Nanobody design against a Paraburkholderia TetR family transcriptional regulator

Target sequence: MRRTKEASWETRNQILDAAEHVFLERGVAATTLAQVASSAHVSRGAIYWHFENKSDLFSSMVERIMLPTESFVASIERVCESDPLGRMRAVLIASLRDAACNPRTWRVLNVIFTKCELTDDSGAMLLRCRTAAVELRARLKVALHEAMLKGQLPSALDVEYASTLLQALWAGVLRESLLDSSVIELDRDAERIVETWLDVLRHSHACLTAWHALRQDVAAHLSHA

Starting nanobody, numbered sequentially along the chain: QVQLVESGGGLVQAGGSLRLSCTASGRTSSINLMAWFRQAPGKERDRVSAILWDLPLTWYHDSVKGRFTISRDNAKNTVYLQMNSLKPEDTAVYYCAAVDVRRGNPGNRFDYWGQGTQVTVSS

All structures and binding outcomes here are computed predictions, and none comes from an assay.

Step 1. Leu33→Met changes a CDR1 residue that packs against Leu149, on a target helix. When you put this mutation into the binder, predicted affinity rises sharply, and it becomes the baseline. Met33 keeps the Leu149 contact and adds the target's Met148. Its longer, flexible side chain probably fills this hydrophobic patch more completely.

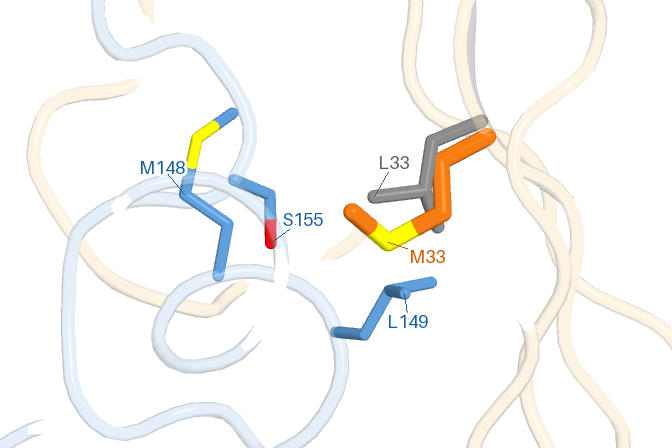
Leu33→Met beside target Met148, Leu149 and Ser155, with old side chains gray, new ones orange and target residues blue. Each close-up shows one of several predicted models, with close polar atoms joined by dashes; a bond that most other predictions lack is treated as absent in the text.

Step 2. Leu52→Thr + Thr58→Glu + Arg102→Met spans two loops. In CDR2, Leu52 rests on the target's His145 and Leu149, and Thr58 grazes Leu149. In CDR3, Arg102 grazes target Ala210. Introduced into this binder, the set is a major setback for predicted binding and is dropped. No reliable binding pose emerges, so there are no new contacts to interpret. Shortening Leu52 may remove useful packing, but this step cannot separate the mutations.

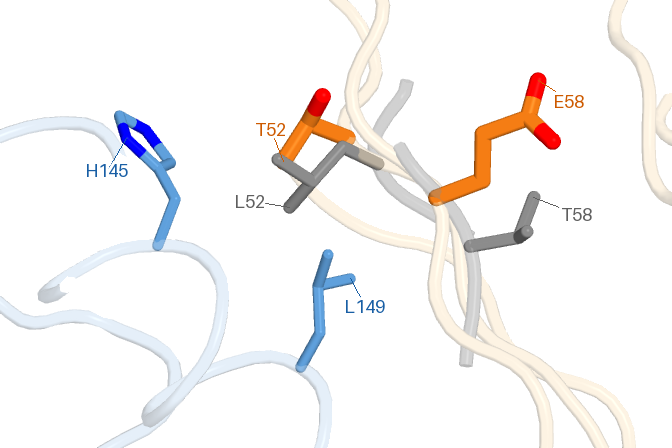
Leu52→Thr and Thr58→Glu with target His145 and Leu149.

Step 3. Leu52→His + Leu55→Ile + Trp59→Asn alters the CDR2 side chains covering the target helix. Both leucines contact His145, Leu52 also contacts Leu149, and Trp59 lies against Leu149 and Lys150. When placed in the baseline, these mutations shift predicted binding very unfavorably and are discarded. All three replacements keep the same partners, and the binder's Leu57 even gains Glu146 and Leu149. The contacts therefore do not explain the loss, though polar His and Asn may be poor covers for a leucine.

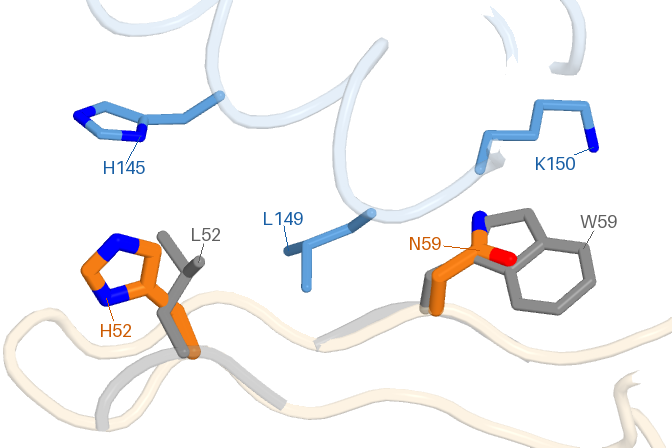
Leu52→His and Trp59→Asn with target His145, Leu149 and Lys150.

Step 4. Val101→Leu + Gly104→Ile + Pro106→Ser falls in CDR3. Val101 packs on target Thr209, Gly104 skims Leu208, Ala210 and Leu214, and Pro106 sits against His205 and Leu208. Against the target, this form is predicted to perform far worse than the baseline, which stays. Leu101 retains Thr209, Ile104 packs on Leu214 and the binder's Arg47 picks up Lys150, but Ser106 makes no lasting contact. Losing the proline's packing, or the loop shape that proline and glycine allow, could be responsible.

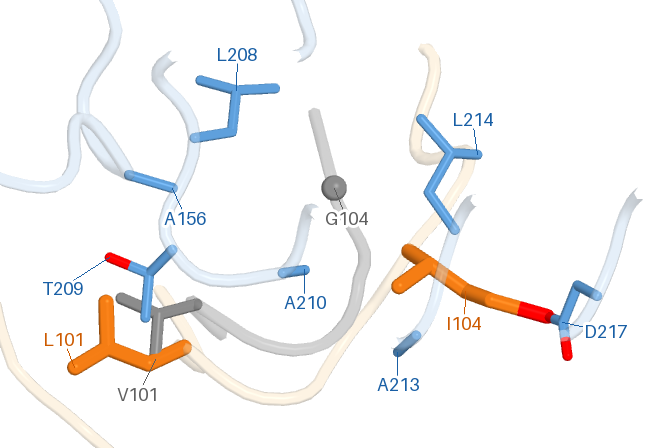
Gly104→Ile and Val101→Leu near target Leu208, Thr209, Ala210 and Leu214.

Step 5. Leu57→Met + Thr58→Ser + Asn105→Tyr changes CDR2 and CDR3. Leu57 packs on target His145, Thr58 brushes Leu149, and Asn105 brushes Ala156 and Leu208. The model says the combination strengthens the interface, and it becomes the baseline. Met57 spans His145, Glu146 and Leu149, while Ser58 and Tyr105 stay marginal. Wider coverage of the helix is a plausible reason, although no mutation can be credited individually.

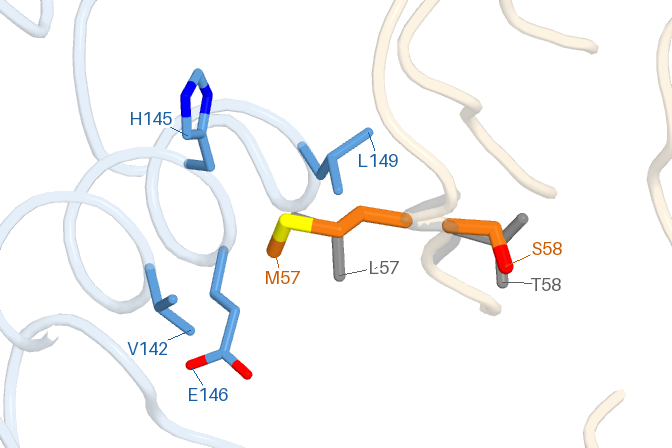
Leu57→Met and Thr58→Ser with target Val142, His145, Glu146 and Leu149.

Step 6. Met57→Leu + Pro106→Glu + Gly107→Asn restores the original residue 57 and alters CDR3. Met57 covers target His145, Glu146 and Leu149, Pro106 contacts His205 and Leu208, and Gly107 forms a backbone-to-backbone hydrogen bond with Ser155. When you put these into the binder, predicted affinity falls steeply, so they are not kept. Leu57 reaches only His145, Glu106 finds no stable partner, and the binder's Asn108 leaves Gly151. Asn107 trades the Ser155 bond for packing on Pro154 and a hydrogen bond to Arg202's backbone, apparently too little to offset the losses.

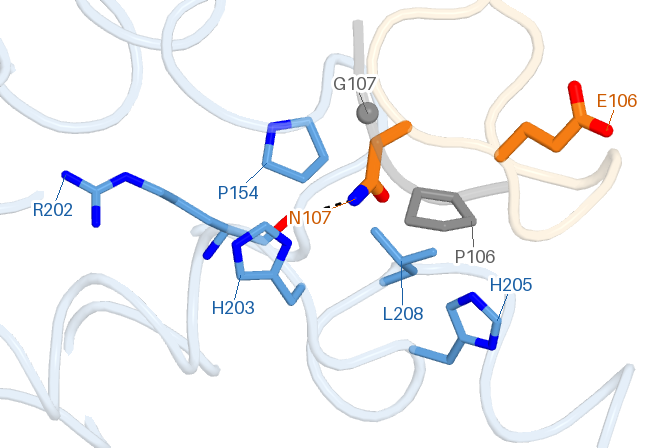
Gly107→Asn and Pro106→Glu near target Pro154, Arg202, His205 and Leu208.

Step 7. Leu52→Thr now appears alone, replacing a leucine that bridges target His145 and Leu149. Introduced into this binder, it is a large setback for computed binding and is dropped. Thr52 still meets Leu149 but loses His145, probably because the shorter, more polar side chain cannot span both. This mutation may account for much of the result in step 2.

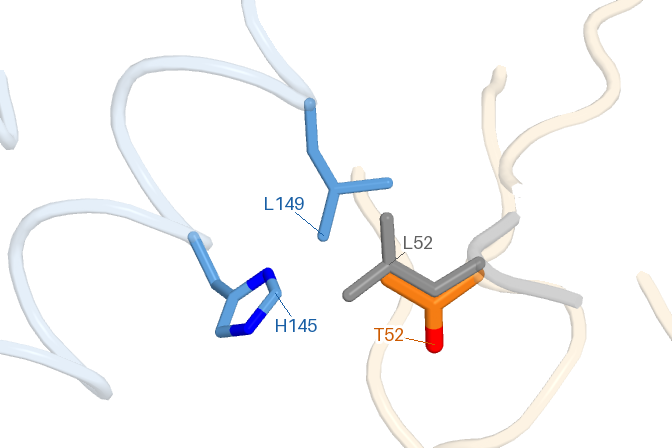
Leu52→Thr with target His145 and Leu149.

Step 8. Leu55→Ile + Val99→Ser + Gly104→Asn involves CDR2 and CDR3. Leu55 packs on target His145, Val99 packs on Ser155, and Gly104 lightly touches His205, Leu208 and Ala210. When placed in the baseline, the trio shifts modelled binding strongly for the worse and is set aside. Ile55 and Ser99 hardly reach their old partners, and Gly107 loses its Ser155 bond. Asn104 hydrogen-bonds to Ser155 and packs on Ala156, Met33 reaches Ser155, and Val101's backbone bonds to Thr209 and Ala210. CDR3 seems to settle differently, with the new bonds failing to repay what is lost.

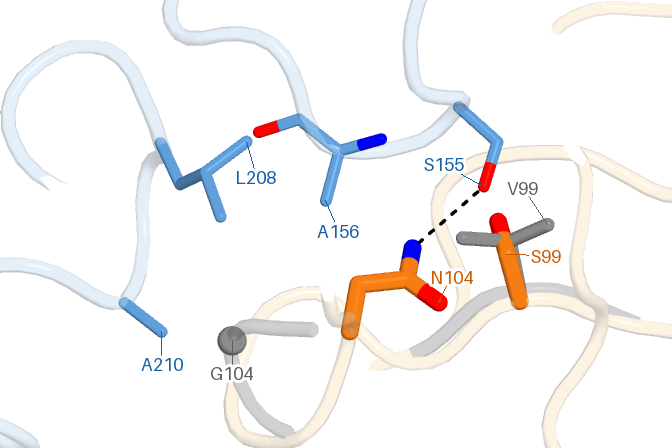
Gly104→Asn and Val99→Ser with target Ser155, Ala156, Leu208 and Ala210.

Step 9. Met57→Asn replaces the CDR2 methionine lying across target His145, Glu146 and Leu149. Against the target, the Asn57 form is predicted to perform worse than the baseline, so Met57 stays. Asn57 only grazes Leu149, and nearby Leu55 loses its packing on His145. A short polar amide appears unable to cover the helix as methionine does.

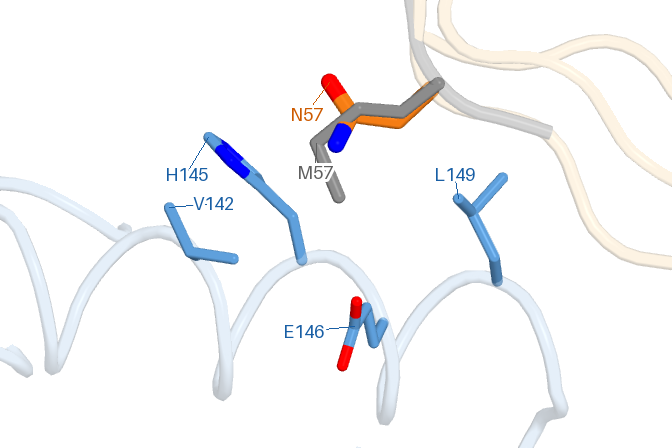
Met57→Asn with target Val142, His145, Glu146 and Leu149.

Step 10. Phe110→Val shrinks a CDR3 residue that has only glancing contact with target Ser155. The model says this greatly weakens the interface, and Phe110 is retained. Val110 has no persistent target contact. Framework Arg47 loses its hydrogen bond to Leu149's backbone and Gly107 loses its bond to Ser155, although Met33 and Asn108 gain Ser155 contacts. These scattered effects suggest that the aromatic ring supports the binding conformation of CDR3.

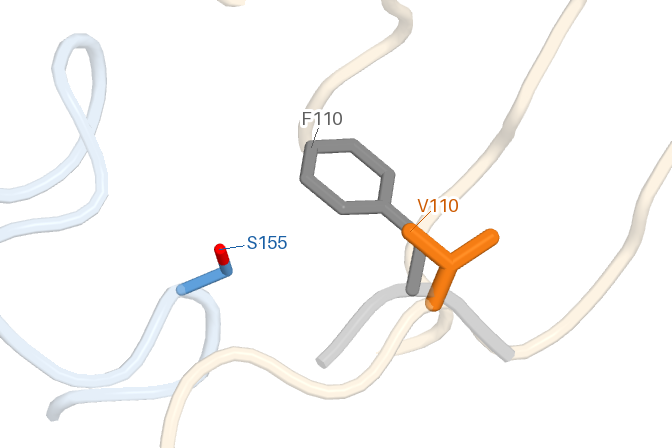
Phe110→Val with target Ser155.

Step 11. Arg103→Lys changes a CDR3 residue that just brushes target Ala210. When you put it into the binder, predicted affinity holds about level, and the baseline keeps Arg103. Lys103 makes the same faint contact. Preserving a positive charge at the edge of the interface probably disturbs little.

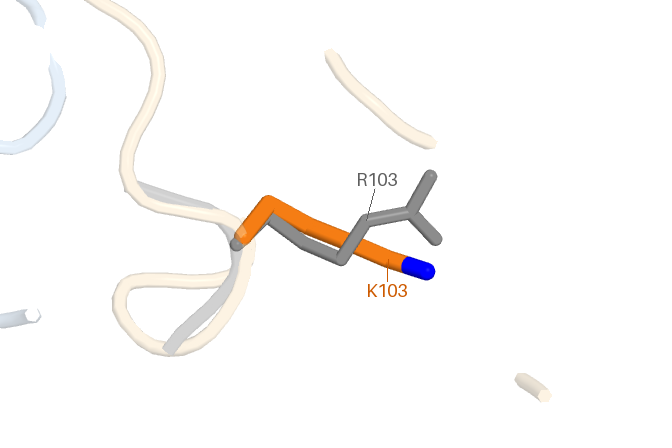
Arg103→Lys, with no target residue close enough to be drawn.

Step 12. Arg102→Gly + Asn108→Lys + Arg109→Leu lies within CDR3. Asn108 packs on target Gly151, while Arg102 and Arg109 skim Ala210 and Ser155, respectively. Introduced into this binder, the set is a severe setback for predicted binding and is not adopted. Gly102 remains marginal, Lys108 has no steady partner, and Gly107 loses its Ser155 bond. Leu109's backbone bonds to Ser155 instead, Met33 reaches Ser155, and Tyr105 packs on Leu214. A rearranged loop may be the cost, but the responsible mutation is unclear.

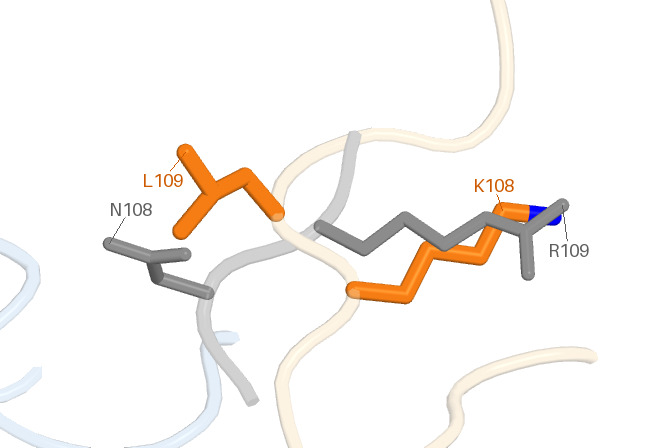
Asn108→Lys and Arg109→Leu, with the old binder laid onto the new pose and no target residue close enough to be drawn.

Step 13. Asn108→Arg changes only the CDR3 residue resting on Gly151, in the target loop just after the helix. When placed in the baseline, it shifts computed binding far in the unfavorable direction and is discarded. Arg108 still packs on Gly151, while Arg47 gains a hydrogen bond to Met148's backbone and Met57 loses Leu149. These modest changes do not fully explain the drop. The long, charged side chain may nudge the binder out of position.

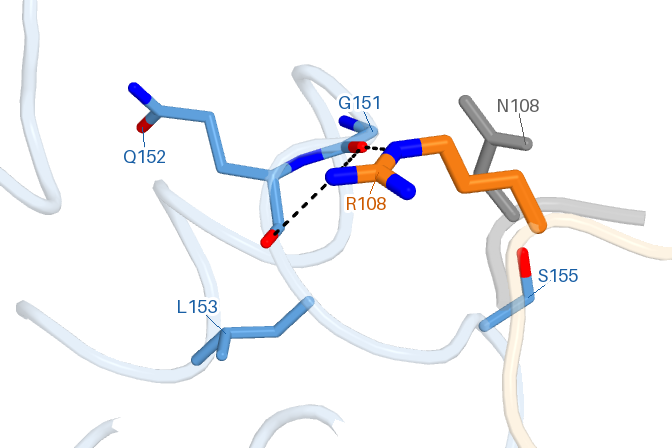
Asn108→Arg with target Gly151, Gln152, Leu153 and Ser155.

Step 14. Asn108→Ser replaces the same asparagine against target Gly151. The model says it leaves the interface about as strong as before, and Asn108 stays in the baseline. Ser108 preserves the Gly151 contact. Taken with the Arg and Lys variants, this suggests that the position suits a small, uncharged polar residue without needing asparagine's amide.

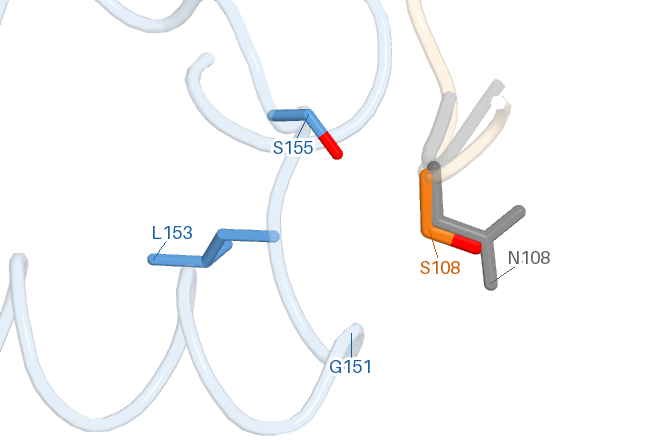
Asn108→Ser with target Gly151, Leu153 and Ser155.

Step 15. Ser58→Asp + Trp59→Glu + Pro106→Tyr alters CDR2 and CDR3. Ser58 grazes target Leu149, Trp59 covers Leu149 and Lys150, and Pro106 packs on His205 and Leu208. Against the target, this form is predicted to perform much worse than the baseline and is dropped. The model finds no dependable pose. Putting acids beside Leu149 and replacing the compact proline are both plausible causes, which this step cannot distinguish.

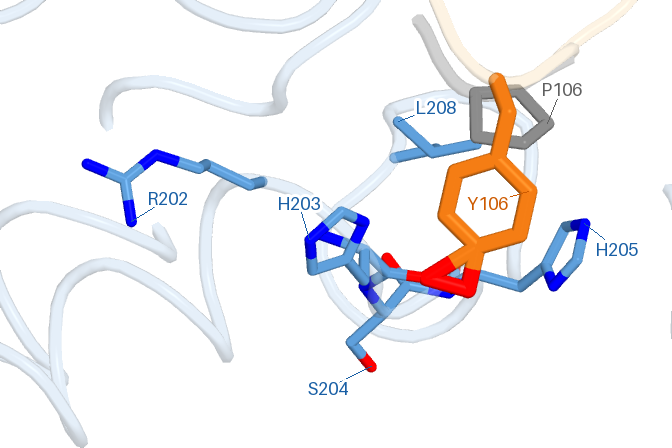
Pro106→Tyr near target Arg202, His203, His205 and Leu208.

The best design overall comes from step 5 and carries Leu33→Met + Leu57→Met + Thr58→Ser + Asn105→Tyr. It is predicted to bind far better than the starting nanobody, with moderate confidence in the modelled interface.

Final sequence: QVQLVESGGGLVQAGGSLRLSCTASGRTSSINMMAWFRQAPGKERDRVSAILWDLPMSWYHDSVKGRFTISRDNAKNTVYLQMNSLKPEDTAVYYCAAVDVRRGYPGNRFDYWGQGTQVTVSS

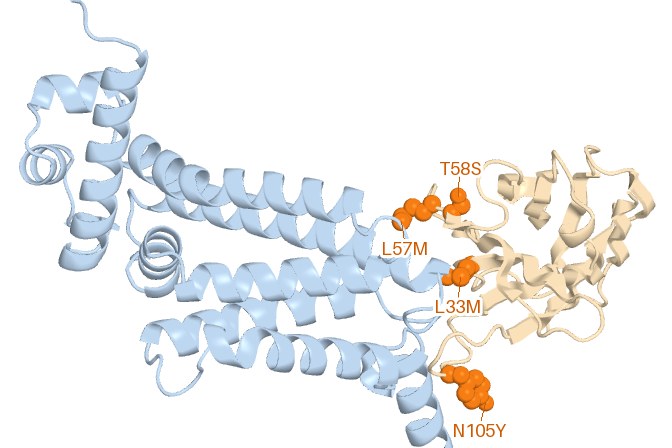
The whole final complex, with the target pale blue, the binder pale orange and side chains that differ from the start as orange spheres.

The predictions favor broad, largely nonpolar coverage of the target helix around His145 and Leu149. On the binder, that means methionine at 33, leucine at 52 and methionine over asparagine at 57, alongside Ala50, Leu55 and Trp59. Framework Arg47 adds a hydrogen bond to Leu149's backbone.

They also favor preserving the fit of CDR3. Gly107 bonds backbone to backbone with target Ser155, which also contacts Val99 and CDR1's Asn32, while Val101 packs on Thr209 and Pro106 on His205 and Leu208. Phe110 seems to need its bulk despite little direct contact. Position 108 accepts Asn or Ser, and 103 accepts Arg or Lys.

The models disfavor short polar residues at 52 or 57, arginine at 108 and valine at 110. Replacing Trp59, Gly104 or Pro106 also looks risky, though those changes occur only in combinations. New hydrogen bonds elsewhere do not rescue predicted binding in any variant that loses the bond between Gly107 and target Ser155.